# Mutating an antibody Fv against a P-II nitrogen regulatory protein

The starting design is an antibody Fv that sits across a mostly helical surface of its target, nitrogen regulatory protein P-II 1/P-II 2 from Streptacidiphilus.

Starting design: VH: DVKLVESGGGLVKLGGSLKLSCAASGFTLSEFVMSWVRQTPEKRLELVAVIYQSERLKYYPDTVKGRFTISRDNAQNTLYLQMSSLKSEDTALYYCARINEEETDGFDYWGQGTTLTVSS VL: DVVMTQTPLSLPVSLGDQASISCRSSQSLLNSYGDNLLHWYLQKPGQSPKLLIYKASNRFSGVPDRFSGSGSGTDFTLKISRVEAEDLGVYFCSQTVGVDYTFGGGTKLEIK

Target: MKLITAVLPASGFERVHEALRTLGIPGVTVTTVFARGVGPAHDEVYRGTRRRVELQPAVRLDLVTPDADAPDIVHVIAVAGVRGSIWVTPVERVVRIRTREWGETAL

Co-folded model of the target and the binder:
């Protein structure tokens, strides 16, 4: 099993989410985050002082998938996304809480 | 040489079923994203089905979802399209097409196509 | 979901003319790699489509250098610097940004 994580600018998320939904990917978790490098840095005036703002609001997407599917899903996210990063983490165990099923059957 | 050869087309009555085949040579089907694309009598091109390198991942447009099934046989290097509940709108020339995710992200090779005609 | 609009529907030319075909998408085709996932195909009479240009501007193997693609985001152009008889047929653009790949309606390149 693999955990696929993507951090995307909010403006690019909808296209990625729609691609995953259309492909029938179950169990997508979405979290609001701040990230550097997902959008252009800019200057803001804060309490009368100009400062460089590099942390931008972004969306983190997480999904768990069988090993064999992970390369295709990573590619789908990368193609649909405008900007961002994707990484893949091995998952030792997956358990569906309601049924106590393990592995691919828990998804 | 990459080669794709479709077969199994013909005349089918409304509501009927048919299975198309696409024999591939010069490459291994399971290493690519494979698709069926049809050309309507009006000459419009429409995606019909996609099967990813993981054969569990498949995509169907709403127009065929639930009626068509894409599959492959890796031992025979052959792609299939099982069609059922056929409608007049399904009349088309059906192409087997390969997608190369590592280079083009487009349909880099096509077969010659096989014709399906759905009669009332 | 992504609508591809080609203009013109028919493009009559004399051999040796420059030809220009437009494709517009309802959404940006730019991806996270900086590629525009817009592709051009030629379907000669009685043949299947063949890939000409991928990712807006890259010539596929064996495609003559008189073919060039340009554009970004939503607006794309295919140019033929000097039309030859073998270039006649129907040109399609397509997008592969999402999972539901879509095609333009086609542009017929034909002799005046």
């Amino acid at each position: 099993m693999k955990l696929i994580t993507a951090v995307l600018p909010a403006s690019g998320f909808e296209r990625v989410h729609e691609a995953l939904r259309t492909l029938g990917i179950p169990g997508v978790t979405v979290t609001t985050v701040f990230a550097r490098g997902v959008g252009p840095a800019h200057d803001e005036v804060y309490r009368g002082t100009r400062r460089r703002v590099e942390l931008q609001p972004a969306v983190r997407l997480d999904l768990v998938t069988p090993d064999a599917d992970a390369p295709d899903i990573v590619h789908v996210i990368a193609v649909a996304g405008v900007r961002g990063s994707i990484w893949v983490t091995p998952v030792e165990r997956v358990v569906r809480i309601r049924t106590r099923e393990w592995g691919e059957t828990a998804l | 040489d990459v080669k794709l050869v479709e077969s199994g087309g013909g005349l089918v009555k409304l509501g009927g079923s048919l299975k198309l085949s696409c024999a591939a040579s010069g490459f291994t089907l399971s290493e690519f994203v494979m698709s069926w694309v049809r050309q309507t009598p009006e000459k419009r091109l429409e995606l019909v089905a996609v099967i990813y390198q993981s054969e569990r991942l498949k995509y169907y447009p709403d127009t065929v979802k639930g009626r068509f099934t894409i599959s492959r046989d890796n031992a025979q290097n052959t792609l299939y399209l099982q069609m059922s509940s056929l409608k007049s709108e399904d009349t088309a020339l059906y192409y087997c097409a390969r997608i190369n995710e590592e280079e083009t992200d487009g349909f880099d090779y096509w077969g010659q196509g096989t014709t399906l005609t759905v009669s009332s | 979901d992504v609508v591809m609009t080609q203009t013109p529907l028919s493009l009559p030319v004399s051999l040796g003319d420059q030809a220009s075909i437009s494709c517009r998408s309802s959404q940006s085709l730019l991806n996270s790699y900086g590629d525009n996932l817009l592709h051009w195909y030629l379907q000669k009479p009685g043949q299947s489509p063949k890939l000409l240009i991928y990712k807006a501007s890259n010539r596929f193997s064996g495609v003559p250098d008189r073919f060039s693609g340009s554009g970004s985001g939503t607006d794309f152009t295919l140019k033929i610097s000097r039309v030859e008889a073998e270039d006649l047929g129907v040109y399609f653009c397509s997008q592969t940004v999402g999972v539901d790949y879509t095609f333009g309606g086609g542009t017929k390149l034909e002799i005046k």

Numbering is sequential along each chain. The second heavy-chain loop, CDR-H2, covers the target's acidic D69 and D72 and nearby hydrophobic residues, while CDR-H3 meets target H75. The light-chain loops CDR-L1 and CDR-L3 reach target R15, T22 and the stretch around V79. All structures and outcomes here are computed, not measured.

Each design is made from the baseline, the best design so far.

## Heavy-chain R56E and L57Q

In CDR-H2, R56 forms salt bridges with target D69 and E104, and L57 rests against target L23, D69 and I73. Is R56E with L57Q harmful or helpful?

Very harmful, by prediction, so the baseline stays. The design cannot be placed reliably on the target. Charge repulsion and lost hydrophobic contact are plausible causes, but neither mutation is tested alone.

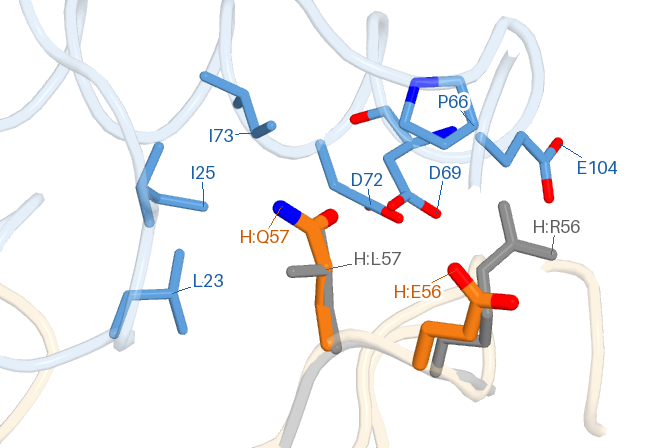
Heavy-chain R56E and L57Q are laid onto the earlier pose near target L23, D69, I73 and E104, with old side chains gray, new ones orange and target residues blue. Dashes in these pictures mark polar contacts in a single prediction; the text goes by what most predictions agree on, which may be fewer bonds.

## Heavy-chain V33W

V33 in CDR-H1 only grazes target D72. Does V33W affect binding?

It seems to: predicted binding improves, and this becomes the baseline. The tryptophan hydrogen-bonds to target D72 and lies against D72, H75 and V76. Heavy-chain E101 gains a backbone hydrogen bond to target H75, while heavy-chain Y52 loses target V76. The large ring probably fills space that valine leaves open.

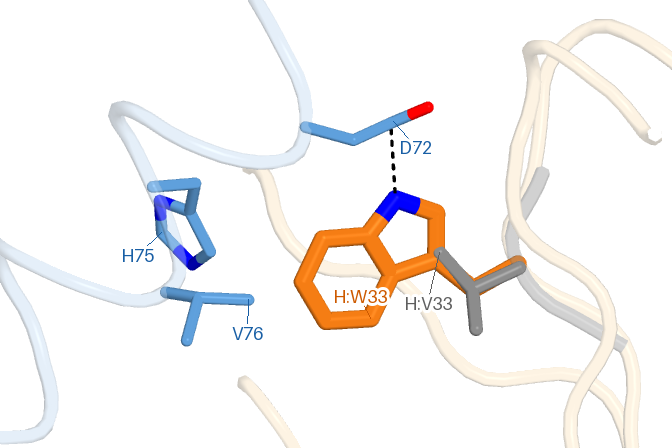
Heavy-chain V33W is shown with target D72, H75 and V76.

## Light-chain N31S

N31 in CDR-L1 touches target V79. Is the N31S design worse at binding than the baseline?

No, it is predicted to be better, and the mutation is kept. Serine still touches target V79, as light-chain Y33 now does too. Asparagine may suit this loop less well, but the contacts do not clearly explain the gain.

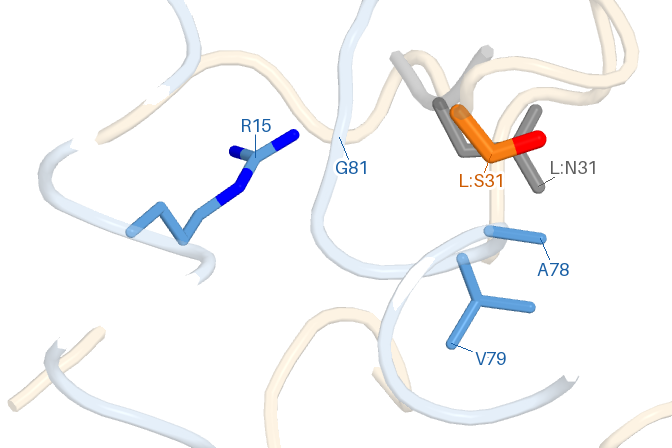
Light-chain N31S is shown with target R15, A78, V79 and G81.

## Heavy-chain Q53R

Q53 in CDR-H2 makes a backbone hydrogen bond to target D72. If you introduce Q53R, does binding go down?

No, predicted binding holds steady, and the baseline stays. Arginine keeps the bond and adds packing and a salt bridge with target D72, while heavy-chain W33 loses target V76. An exposed charge pair may gain little over contact with water.

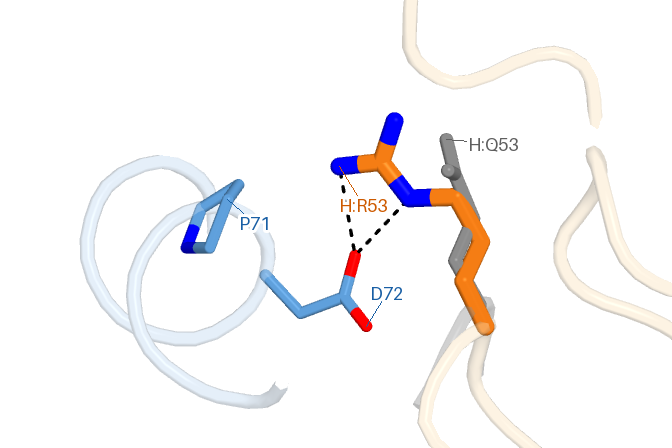
Heavy-chain Q53R is shown with target P71 and D72.

## Heavy-chain E101T and light-chain L37Q

E101 in CDR-H3 touches target H75 and makes a backbone hydrogen bond to it, but sits near the like charge of target D72. L37 in CDR-L1 touches target V79. With E101T and L37Q, is binding increased, decreased or unchanged?

Increased, by prediction, and both mutations carry forward. Threonine still touches target H75, without the bond, and glutamine still touches target V79. Heavy-chain L57 now reaches target D72, and light-chain V97 forms a backbone hydrogen bond with target A80. Relief of charge repulsion is a likely contributor, though the mutations' effects cannot be separated.

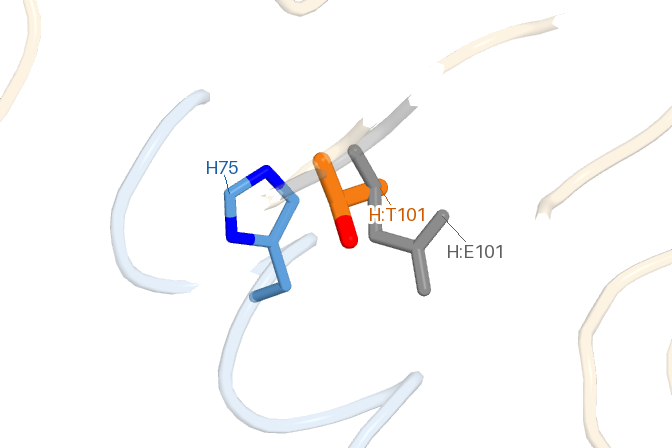
Heavy-chain E101T is shown with target H75.

## Heavy-chain L57I and light-chain V99T

Heavy-chain L57 contacts target D69, D72 and I73, while V99 in CDR-L3 contacts target A19, T22 and L23. Where does the design with L57I and V99T stand?

Level with the baseline in predicted binding, so neither is kept. Isoleucine trades target D72 for L23 and I25, and threonine loses target T22. In the light chain, Q27 gains a hydrogen bond to target R15 and V97 loses its bond to target A80. Similar-sized side chains probably cover these surfaces comparably.

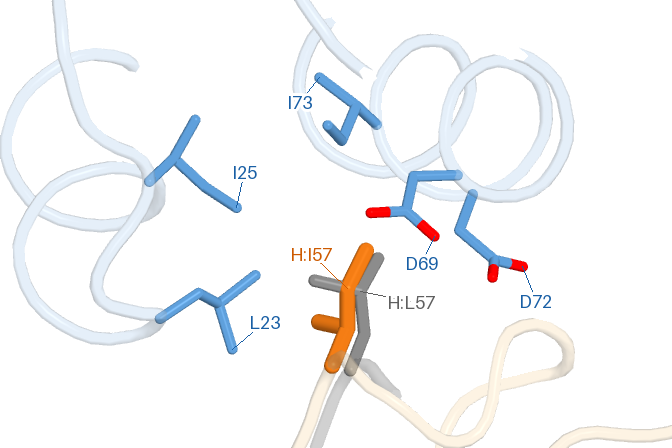
Heavy-chain L57I is shown with target L23, I25, D69, D72 and I73.

## Heavy-chain Q53R on the current baseline

Heavy-chain Q53 still makes its backbone bond to target D72, but heavy-chain E101 is now threonine. Is Q53R harmful or helpful here?

Neither, by prediction, and it is set aside. The salt bridge to target D72 forms again, but heavy-chain S54 and L57 lose their contacts with that aspartate, possibly offsetting it.

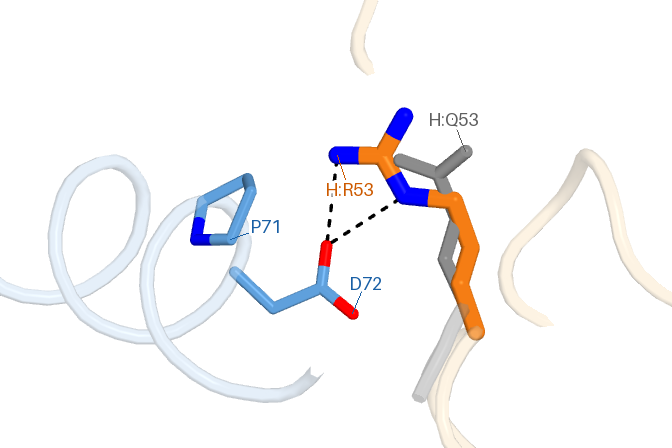
Heavy-chain Q53R is shown beside target P71 and D72.

## Light-chain V99T

Light-chain V99 lies against target A19, T22 and L23. Does V99T alone affect binding?

It doesn't appear to in the prediction, so valine stays. Threonine keeps target A19 and L23 and hydrogen-bonds to T22, while light-chain V97 loses its bond to target A80. Threonine's valine-like shape may be what matters.

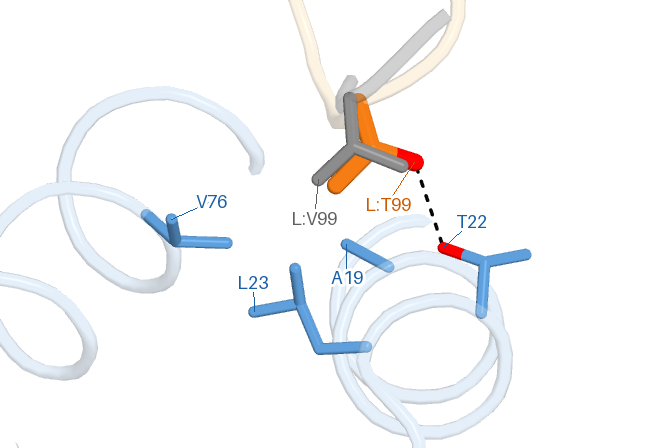
Light-chain V99T is shown with target A19, T22, L23 and V76.

## Heavy-chain Y52L

Y52 in CDR-H2 rests on target L23 and D72. Is the Y52L design worse than the baseline?

No, it is predicted to be equivalent, and tyrosine stays. Leucine touches the same residues, with small shifts elsewhere, suggesting that an aromatic ring is not essential.

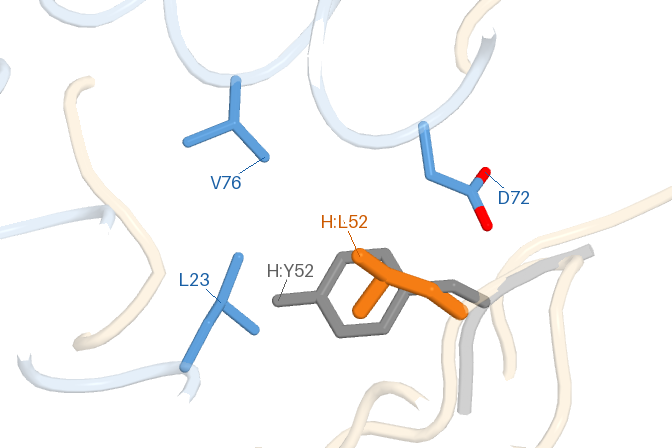
Heavy-chain Y52L is shown with target L23, D72 and V76.

## Heavy-chain S54L

S54 in CDR-H2 nestles against target A68 and D69, hydrogen-bonds to D69 and makes a backbone bond to target D72. If you introduce S54L, does binding go down?

Yes, predicted binding drops sharply, and serine stays. Leucine keeps the packing and backbone bond but loses the hydrogen bond to target D69, and heavy-chain L57 loses target D72. A bulky nonpolar group probably leaves the aspartate crowded and short of a partner.

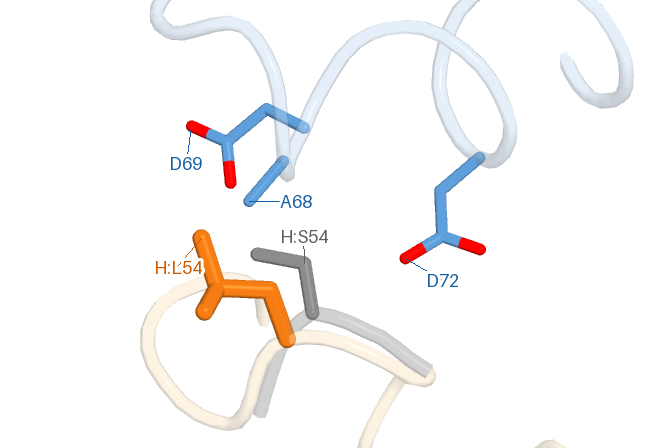
Heavy-chain S54L is shown with target A68, D69 and D72.

## Heavy-chain Q53K

Heavy-chain Q53 holds target D72 through a backbone bond. With Q53K, is binding increased, decreased or unchanged?

About unchanged, as modelled, so the baseline stays. Lysine keeps the bond and leans on target D72, while light-chain V97 loses its bond to target A80. The backbone interaction, shared by glutamine, arginine and lysine, seems to matter more than charge.

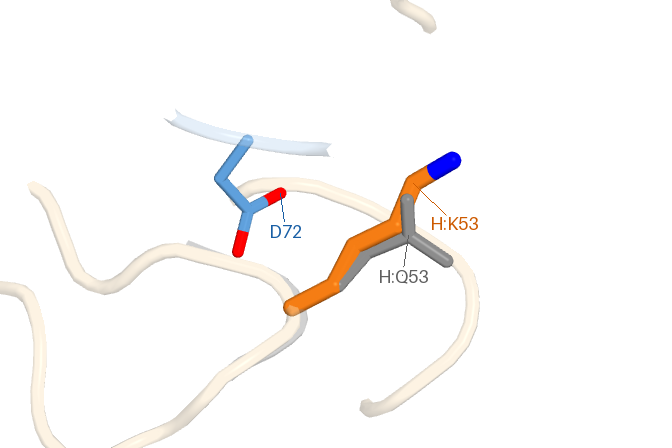
Heavy-chain Q53K is shown with target D72.

## Light-chain S28R

S28 in CDR-L1 makes a backbone hydrogen bond to target R15. Where does the S28R design stand?

Level with the baseline in predicted binding, and it is not adopted. The bond survives and the arginine side chain adds no contact, which probably explains the tie.

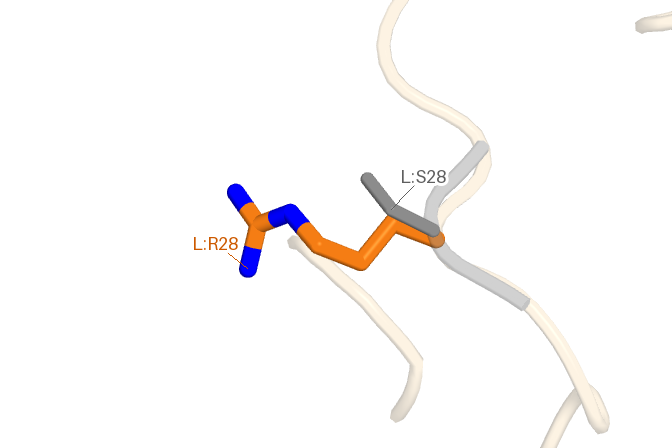
Light-chain S28R is shown with no target residue close enough to draw.

## Light-chain S31I

Light-chain S31 touches target V79. Is S31I harmful or helpful?

Neither, by prediction, so serine stays. Isoleucine also touches target V79. Light-chain S32 loses some contact with target A78 and rearranges its bonding to V82, while light-chain G98 gains a backbone bond to target V79. These shifts may cancel.

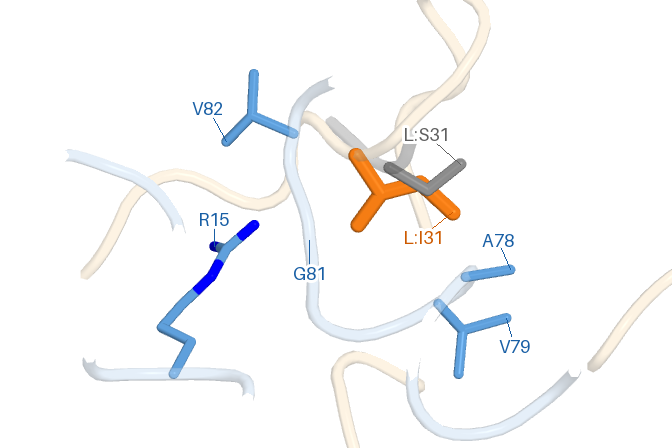
Light-chain S31I is shown with target R15, A78, V79, G81 and V82.

## Light-chain S31E

S31E puts an acid where light-chain S31 meets target V79. Does it affect binding?

It doesn't appear to: computed binding is similar, and the baseline stays. Glutamate keeps the contact, although light-chain Y33 loses its own with target V79. The position seems to accept quite different side chains.

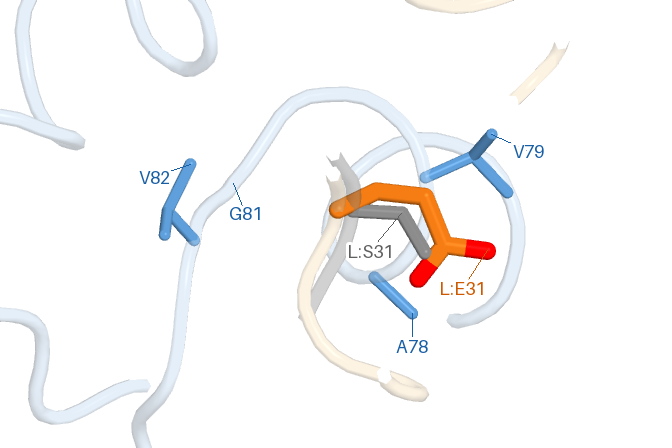
Light-chain S31E is shown with target A78, V79, G81 and V82.

## Heavy-chain Y52W

Heavy-chain Y52 lies against target L23 and D72. Is the Y52W design worse than the baseline?

Yes, it is predicted to be worse, and it is dropped. Tryptophan touches the same residues, but heavy-chain L57 loses target D72 and light-chain V97 loses its bond to target A80. Those losses also occur in neutral designs, so they explain little. Since leucine is tolerated, the larger ring may simply fit poorly.

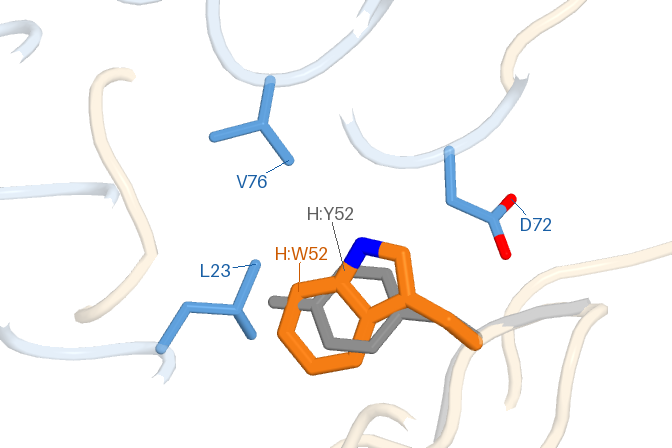
Heavy-chain Y52W is shown with target L23, D72 and V76.

## Light-chain L30V

L30 in CDR-L1 makes a backbone hydrogen bond to target R15. If you introduce L30V, does binding go down?

No, predicted binding holds steady, and leucine stays. Valine preserves the bond amid small shifts elsewhere, as expected if this position works mainly through its backbone.

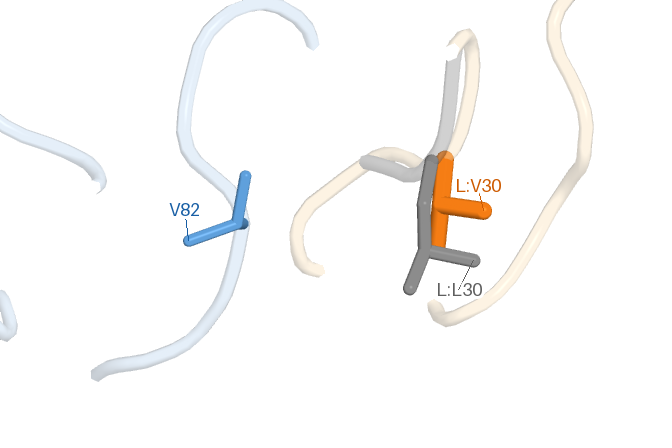
Light-chain L30V is shown with target V82.

## Heavy-chain Q53R and light-chain V97I

Heavy-chain Q53 has its backbone bond to target D72. V97 in CDR-L3 touches target R15 and shares a backbone bond with target A80. With Q53R and V97I, is binding increased, decreased or unchanged?

About unchanged, by prediction, so neither is kept. Arginine again forms a salt bridge with target D72 as heavy-chain S54 and L57 lose contact with it. Isoleucine keeps target R15 and gains V79 but loses the A80 bond. These trades may balance.

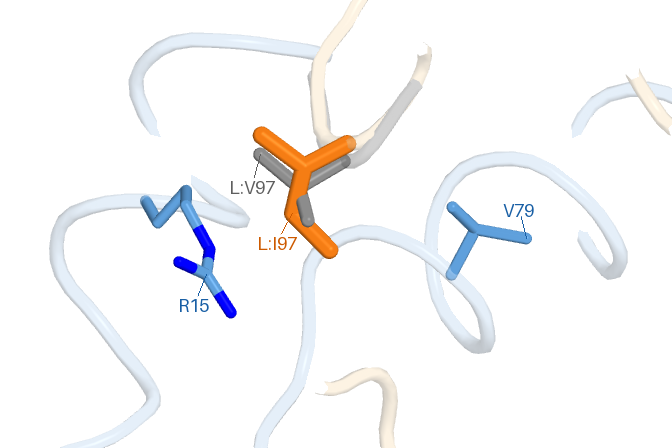
Light-chain V97I is shown with target R15 and V79.

## The best design and what the target wants

The best design carries heavy-chain V33W and E101T with light-chain N31S and L37Q. It is predicted to bind far better than the starting design, through a confidently modelled interface.

Final design: VH: DVKLVESGGGLVKLGGSLKLSCAASGFTLSEFWMSWVRQTPEKRLELVAVIYQSERLKYYPDTVKGRFTISRDNAQNTLYLQMSSLKSEDTALYYCARINTEETDGFDYWGQGTTLTVSS VL: DVVMTQTPLSLPVSLGDQASISCRSSQSLLSSYGDNQLHWYLQKPGQSPKLLIYKASNRFSGVPDRFSGSGSGTDFTLKISRVEAEDLGVYFCSQTVGVDYTFGGGTKLEIK

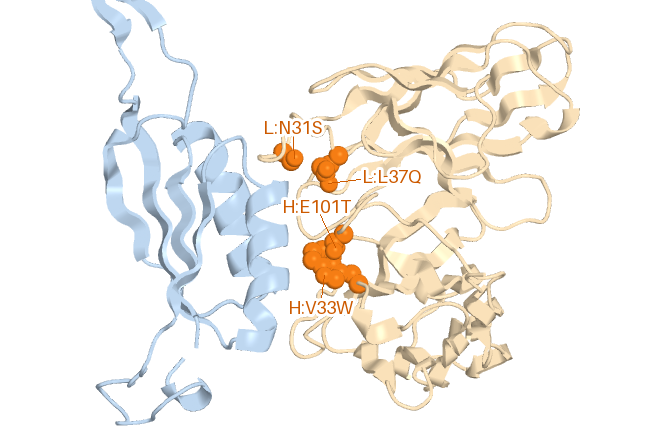
The final complex is shown with the target pale blue, the binder pale orange and the mutated side chains as orange spheres.

In the heavy chain, the predictions favor tryptophan at 33, spanning target D72, H75 and V76, and a small hydrogen-bonding residue at 54, facing target D69. Tyrosine or leucine serves at 52. On the evidence of paired mutations, they also favor arginine at 56, a hydrophobic residue at 57 and neutral threonine at 101.

In the light chain, they favor covering target V79 from positions 31 and 37. Serine, isoleucine and glutamate do about equally well at 31, while glutamine at 37 is tested only in a pair. Positions 28 and 30 hold target R15 through the backbone, and 99 suits valine or threonine.

The predictions argue against leucine at heavy-chain 54, tryptophan at heavy-chain 52, asparagine at light-chain 31 and, probably, acids near target D69 and D72. Adding positive charge at heavy-chain 53 brings no predicted gain, even when it forms a salt bridge.